The starting design is a nanobody, a single antibody domain of 126 residues. Its partner is a HEPN domain-containing protein from Pseudonocardia, possibly one domain of a longer chain. Every structure and every verdict on binding here comes from a structure prediction model; no assay has measured any of it.

Target: MRAHEEKRDRERRETRERIEAGAKALRKLGSARQFADNYREAYMLFCVAAVFDTLAGHTERVPSVMVSDALRACQYLLEPLPGDRRREAGRPAGVRPLDQS
Starting design: QVQLQESGGGLVQAGGSLRLSCAASGNISSDSIMGWYRQAPGKERELVASIVDDDNIYYADSVKGRFTISRDNAKNTVYLQMNSLKPEDTAVYYCAAYPDVGAPYRYYFPDLERYWGQGTQVTVSS

Numbering runs sequentially along each chain, so it does not follow antibody conventions.

In the modelled complex, the nanobody lies across helices of the target, and the target's F35 sits at the centre. Around F35 gather the binder's I33 (CDR1), S50 (CDR2), A96 and Y98 (CDR3), and framework residues Y37 and L47. At one edge, the binder's D31 (CDR1) forms salt bridges with the target's K24 and K28. At another, the binder's R114 (CDR3) pairs with the target's D37 and hydrogen-bonds to the backbone of F35. The rest of the long CDR3 reaches toward the target's Y43, F46 and A50. This design is the first incumbent, the one each candidate has to beat.

### Y59N + Y107H + R114Y

Is the Y59N + Y107H + R114Y candidate better than, worse than, or the same as the incumbent for binding the target?

Far worse, by prediction, so the incumbent stays. In the incumbent, the binder's Y59 (CDR2) has no steady target contact, Y107 (CDR3) rests on the target's C47 and A50, and R114 holds D37 and F35. The model finds no reliable placement for the candidate, so its new contacts cannot be read. Tyrosine has no positive charge to offer D37, which may contribute, but three substitutions arrive together and none can be singled out.

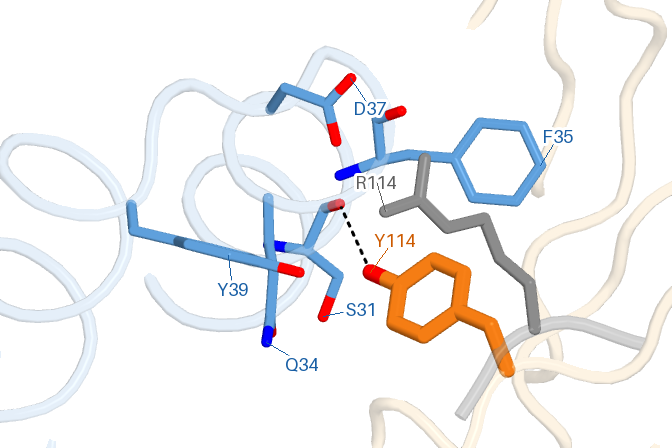
Close-up of R114Y, with the old side chain in gray, the new one in orange, and the target's S31, Q34, F35, D37 and Y39 in blue. The close-ups each come from a single predicted structure, whose polar contacts are dashed; some don't hold up in repeat predictions, and the text doesn't count them.

### D31Q

Does D31Q improve complementarity at the interface with the target?

No; predicted binding worsens, and by a large margin. The incumbent is kept. D31, in CDR1, faces two lysines of the target, K24 and K28, forming salt bridges with both and packing against K28. Glutamine is polar but uncharged, so the likely cost is the loss of that charge pairing. The candidate's own pose is too uncertain to show what Q31 does instead.

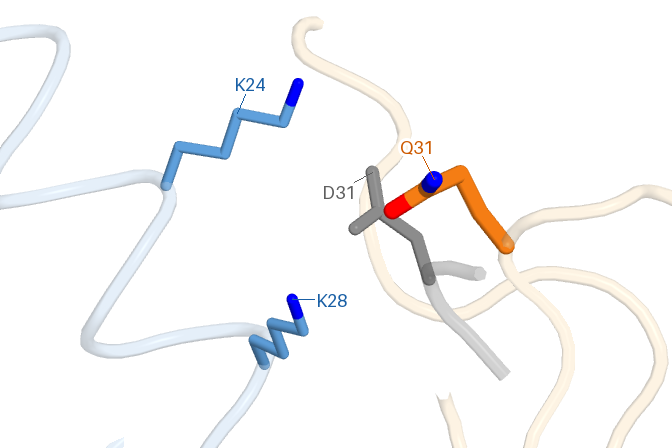
Close-up of D31Q beside the target's K24 and K28.

### R114H

What is the net effect on predicted binding when the incumbent is altered to R114H?

No net effect to speak of: the two rank about the same, and the incumbent stays. Near the end of CDR3, H114 keeps the hydrogen bond to the backbone of the target's F35 and still packs on that residue, but the salt bridge with D37 is gone. The pose shifts, the binder's F109 gains packing on the target's Y43, and D31 loses its packing on K28. Perhaps the retained contacts with F35 offset the lost salt bridge.

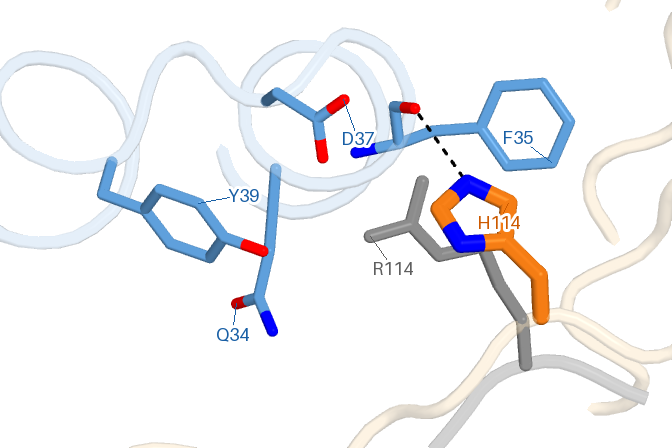
Close-up of R114H with the target's Q34, F35, D37 and Y39.

### D111R

In what direction, if any, would D111R move binding to the target?

Downward, the model expects, and the incumbent remains. D111, in CDR3, hydrogen-bonds to the target's Y43. Arginine is longer and carries the opposite charge, so it may be a poor stand-in for a compact acid here. With no dependable pose for the candidate, its contacts cannot settle the matter.

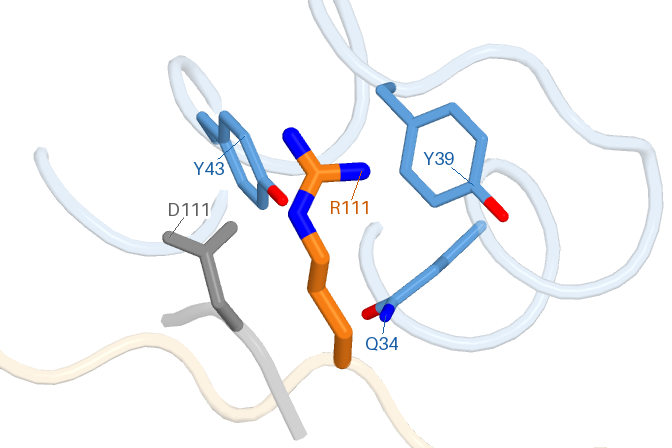
Close-up of D111R with the target's Q34, Y39 and Y43.

### D31K

Is the D31K candidate a gain or a loss for binding?

Seemingly a loss, and a large one in the predictions; the incumbent holds its place. This substitution returns to the CDR1 acid that bridges the target's K24 and K28. Lysine would set a positive charge before two others, so repulsion is the natural inference. No trustworthy placement emerges for K31.

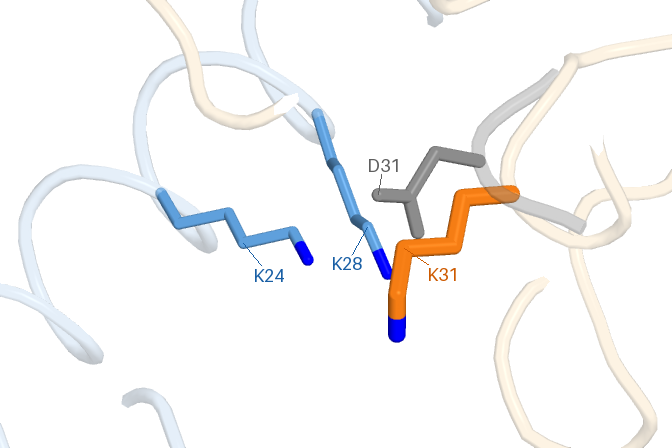
Close-up of D31K, the variant laid onto the earlier design's pose, with the target's K24 and K28.

### R114F

Following R114F, how does the binder compare with the incumbent in its binding to the target?

It is predicted to bind far worse, and the incumbent is unchanged. R114 hydrogen-bonds to the backbone of the target's F35, packs on F35, and forms a salt bridge with D37. Phenylalanine's nonpolar side chain can make neither the hydrogen bond nor the salt bridge, which probably explains the loss. The candidate's pose is not clear enough to confirm it.

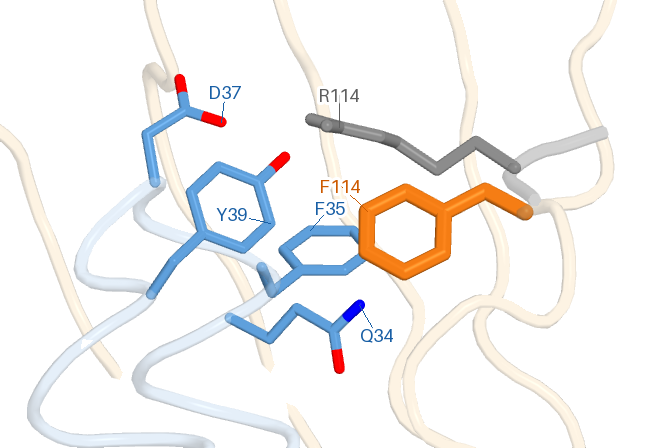
Close-up of R114F with the target's Q34, F35, D37 and Y39.

### I33V + V52I + R114K

Is the I33V + V52I + R114K candidate better than, worse than, or the same as the incumbent for binding the target?

Better, by prediction, and it becomes the new incumbent. In CDR1, V33 still packs on the target's S31 and F35 but gives up A32. In CDR2, I52 packs on K28 as V52 did. In CDR3, K114 keeps everything R114 had: the hydrogen bond to the backbone of F35, the packing there, and the salt bridge with D37. The pose shifts; the binder's Y98 gains a hydrogen bond to Q34, while D31 and V101 lose packing on K28 and A103 loses a backbone hydrogen bond to R27. The gain belongs to the trio, since nothing separates its members.

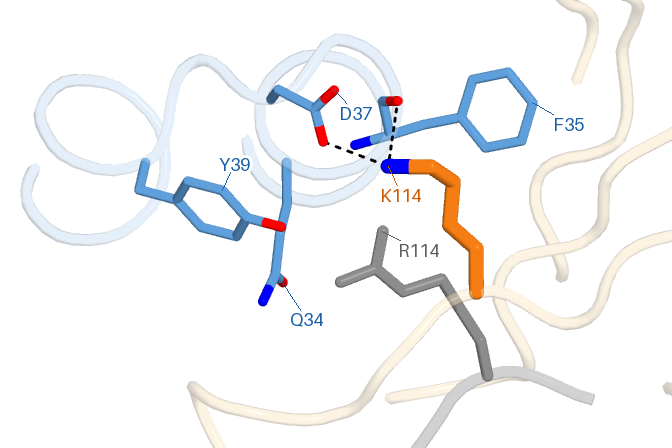
Close-up of R114K with the target's Q34, F35, D37 and Y39.

### D53E + G102Y + Y108F

Does D53E + G102Y + Y108F improve complementarity at the interface with the target?

No; predicted binding worsens, and the incumbent stays. E53, in CDR2, preserves D53's salt bridge with the target's K28. In CDR3, Y102 packs on R27, which G102 only grazed, but F108 loses the packing on F46 that Y108 supplied. The pose also moves. The lost F46 contact is a plausible cost, though the shared change leaves the cause open.

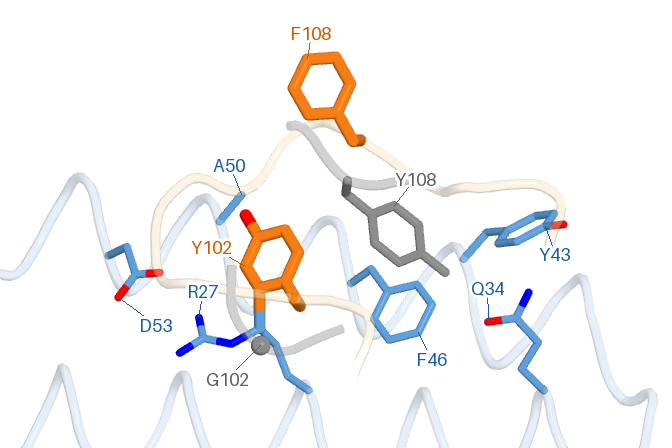
Close-up of G102Y and Y108F with the target's R27, Q34, Y43, F46, A50 and D53.

### L112G

What is the net effect on predicted binding when the incumbent is altered to L112G?

No net effect: the candidate ranks about the same, and the incumbent is retained. L112, in CDR3, only brushes the target's Q34, and G112 does likewise. A side chain that contributes so little contact can plausibly be removed at little cost.

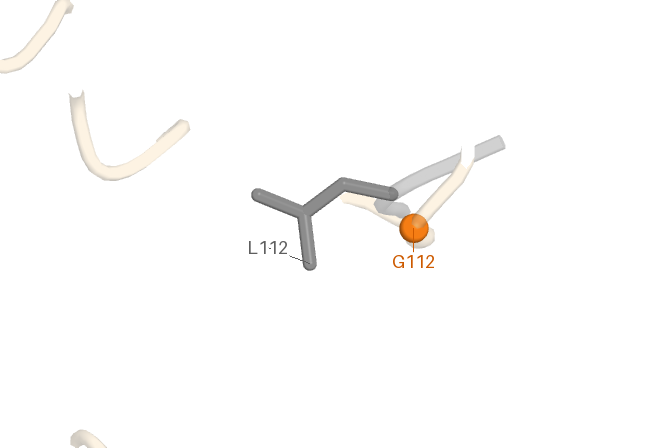
Close-up of L112G, where no target residue is close enough to be drawn.

### S50G

In what direction, if any, would S50G move binding to the target?

Downward, according to the model, so the incumbent stays. S50, in CDR2, packs on the target's F35. Glycine has no side chain to offer, and G50 is left with only a slight touch on F35 as the pose shifts. The lost packing is the likely reason, small as serine is.

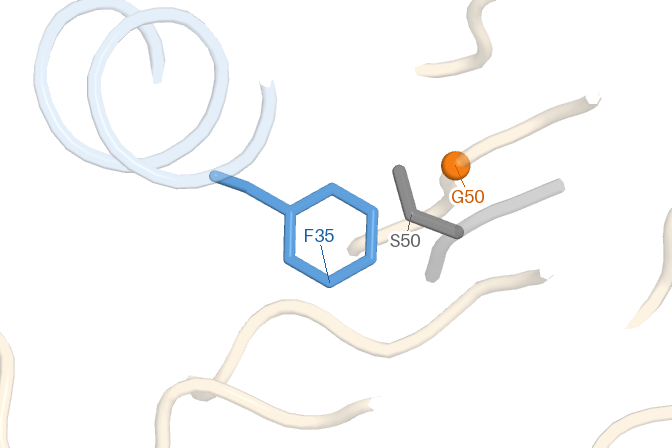
Close-up of S50G with the target's F35.

### D31Y + G35V + D111Y

Is the D31Y + G35V + D111Y candidate a gain or a loss for binding?

Seemingly a loss, predicted to be large; the incumbent is kept. In the incumbent's pose, the binder's D31 bridges the target's K24, G35 (also CDR1) lightly touches F35, and D111 (CDR3) lightly touches Q34. Tyrosine at 31 removes the negative charge facing K24, a likely contributor. The other two substitutions may matter as well, and no confident placement exists to apportion the blame.

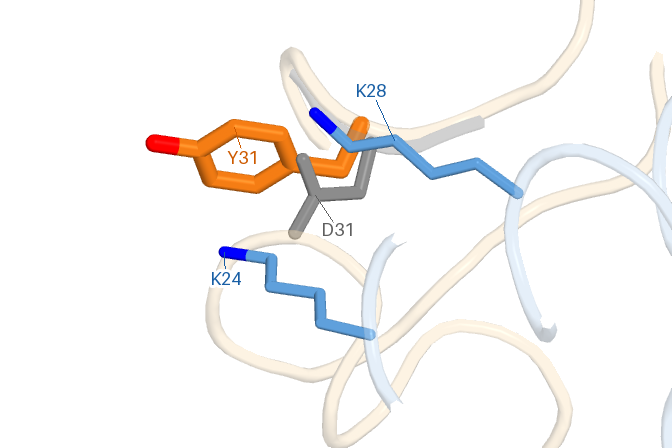
Close-up of D31Y, the variant laid onto the earlier design's pose, with the target's K24 and K28.

### Y108T + P110F + K114F

Following Y108T + P110F + K114F, how does the binder compare with the incumbent in its binding to the target?

It is predicted to bind far worse, and the incumbent does not change. All three positions lie in CDR3. Y108 packs on the target's F46, P110 has a marginal contact with Y43, and K114 holds the backbone of F35 and the charge of D37. F114 can replace neither polar interaction, a likely part of the loss. The candidate's pose is unresolved, and the shares of T108 and F110 stay unknown.

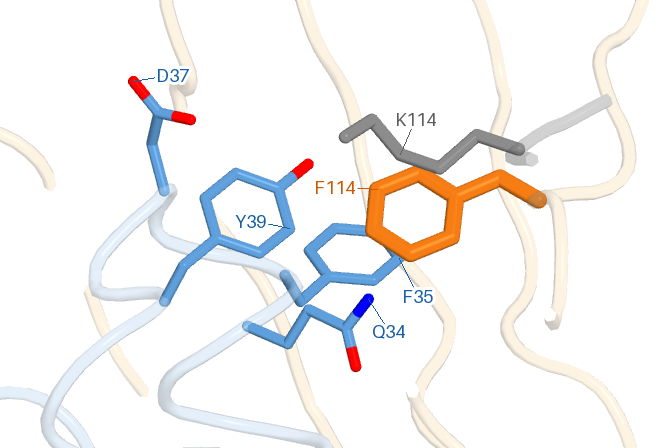
Close-up of K114F with the target's Q34, F35, D37 and Y39.

### D53W + Y105R + L112Y

Is the D53W + Y105R + L112Y candidate better than, worse than, or the same as the incumbent for binding the target?

Worse, by prediction, and the incumbent remains. W53, in CDR2, packs on the target's K28 but cannot form the salt bridge that D53 made with it. In CDR3, Y105's faint contact with A50 and L112's with Q34 both disappear. Losing the charge pair is a reasonable suspect, though the three substitutions cannot be untangled.

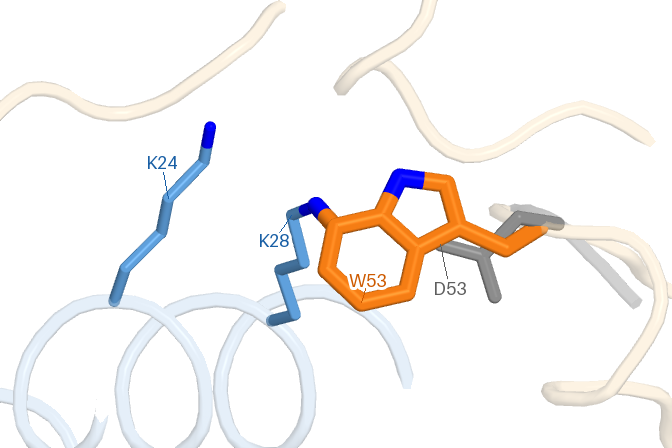
Close-up of D53W with the target's K24 and K28.

### A97L

Does A97L improve complementarity at the interface with the target?

Yes, predicted binding improves, and this candidate becomes the incumbent. The contacts do not show why. L97, in CDR3, grazes the target's F35 just as A97 did, and the neighbouring Y98 even loses its hydrogen bond to Q34. Leucine is larger and more nonpolar, but nothing in the contacts ties the gain to that.

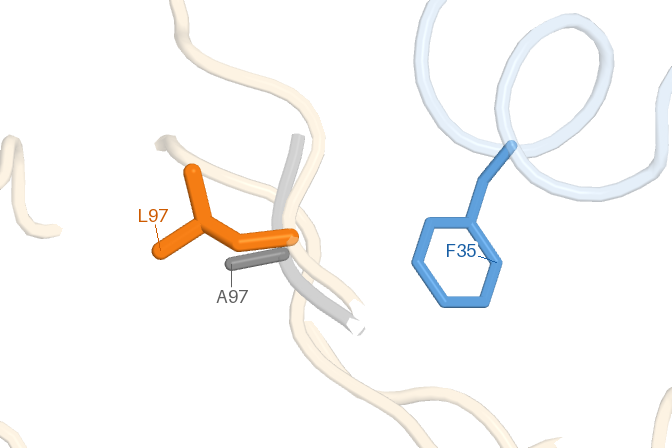
Close-up of A97L with the target's F35.

### I57Y

What is the net effect on predicted binding when the incumbent is altered to I57Y?

No net effect; the candidate ranks about the same, and the incumbent stays. I57, in CDR2, has no steady contact with the target. Y57 reaches the stretch from A93 to L98 of the target, but only lightly, and the pose shifts. Such faint contacts may simply add too little to count.

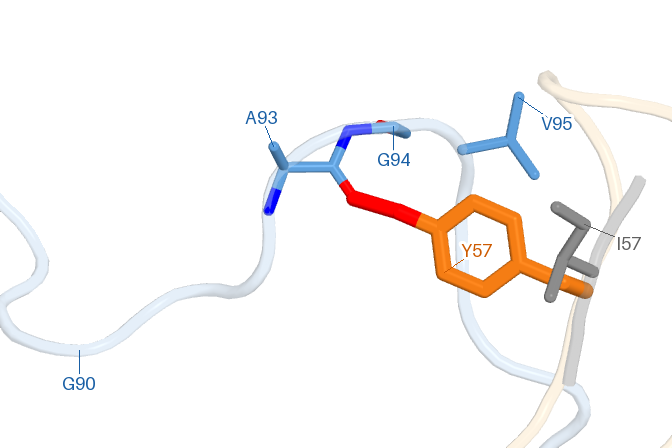
Close-up of I57Y with the target's G90, A93, G94 and V95.

### Y98L

In what direction, if any, would Y98L move binding to the target?

Upward, the model expects, and the candidate takes over as incumbent. L98, in CDR3, packs on the same target residues as Y98 did: S31, Q34 and F35. The pose shifts, and the binder's R106 loses a hydrogen bond to the target's T54. A smaller, nonpolar side chain may suit the packing around F35 better, though the list of contacts alone does not prove it.

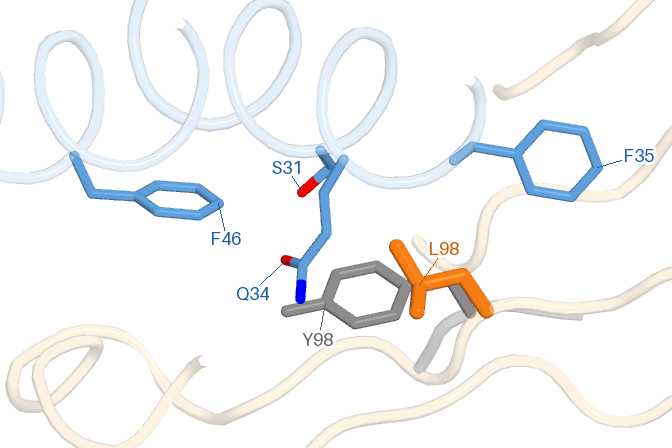
Close-up of Y98L with the target's S31, Q34, F35 and F46.

### I52Y

Is the I52Y candidate a gain or a loss for binding?

Seemingly a loss, and a large one in the predictions; the incumbent stays. I52, in CDR2, packs on the target's K28, and so does Y52, but the pose shifts. Since the contact itself survives, tyrosine's greater bulk is a possible cause rather than a demonstrated one.

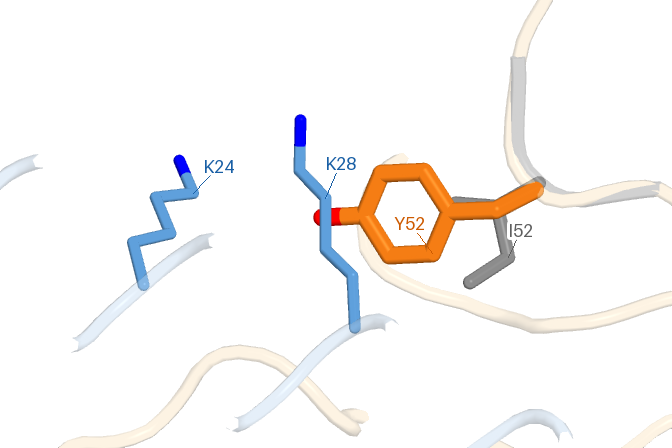
Close-up of I52Y, the old binder laid onto the new pose, with the target's K24 and K28.

### R106Q

Following R106Q, how does the binder compare with the incumbent in its binding to the target?

It is predicted to bind comparably, so the incumbent is not replaced. R106, in CDR3, packs on the target's F46. Q106 keeps that packing and adds a hydrogen bond to S31. The positive charge seems unnecessary here, perhaps because the packing needs none.

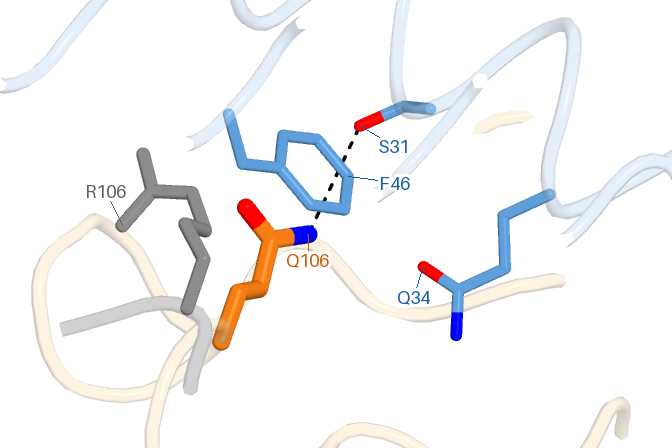
Close-up of R106Q, the old binder laid onto the new pose, with the target's S31, Q34 and F46.

### The overall best

The last incumbent, reached with Y98L, is the overall best. It carries I33V + V52I + A97L + Y98L + R114K relative to the start and is predicted to bind far better, with moderate confidence in its interface.

Final design: QVQLQESGGGLVQAGGSLRLSCAASGNISSDSVMGWYRQAPGKERELVASIIDDDNIYYADSVKGRFTISRDNAKNTVYLQMNSLKPEDTAVYYCALLPDVGAPYRYYFPDLEKYWGQGTQVTVSS

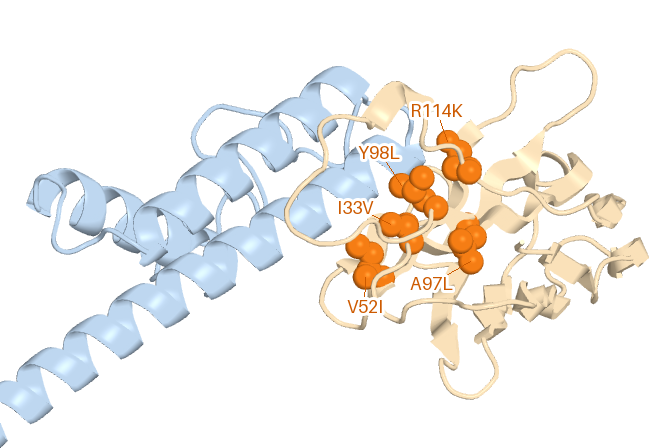
The whole final complex, target in pale blue and binder in pale orange, with the side chains that differ from the start shown as orange spheres.

### What this target wants from a binder

The predictions favor a binder that closes around the target's F35 and matches the charges at its edges. At position 31, keep an acid facing the target's lysines: glutamine and lysine each cost a great deal alone, and tyrosine appears only in a losing trio.

At 114, favor a side chain that can hydrogen-bond to the backbone of F35. Arginine, lysine and histidine all do so in the models, and histidine's result suggests that the salt bridge with D37 is not essential. Avoid phenylalanine; tyrosine also fares badly, but only in company.

Around F35, leucine at 98 is favored over tyrosine, and serine at 50 over glycine. Leucine at 97 helps for reasons the contacts leave unclear. Valine at 33 and isoleucine at 52 belong to a winning trio, so their separate worth is unknown, but tyrosine at 52 is clearly disfavored. The binder's Y37, L47 and A96 also contact F35, though no candidate tests them.

An acid at 53 pairs with K28, and an aromatic at 108 can pack on F46, but the evidence for both comes from combined substitutions. At 111, aspartate is preferred to arginine. Positions 57 and 106 tolerate the single substitutions tried, as does 112 with glycine, so they look like less pressing places to seek gains.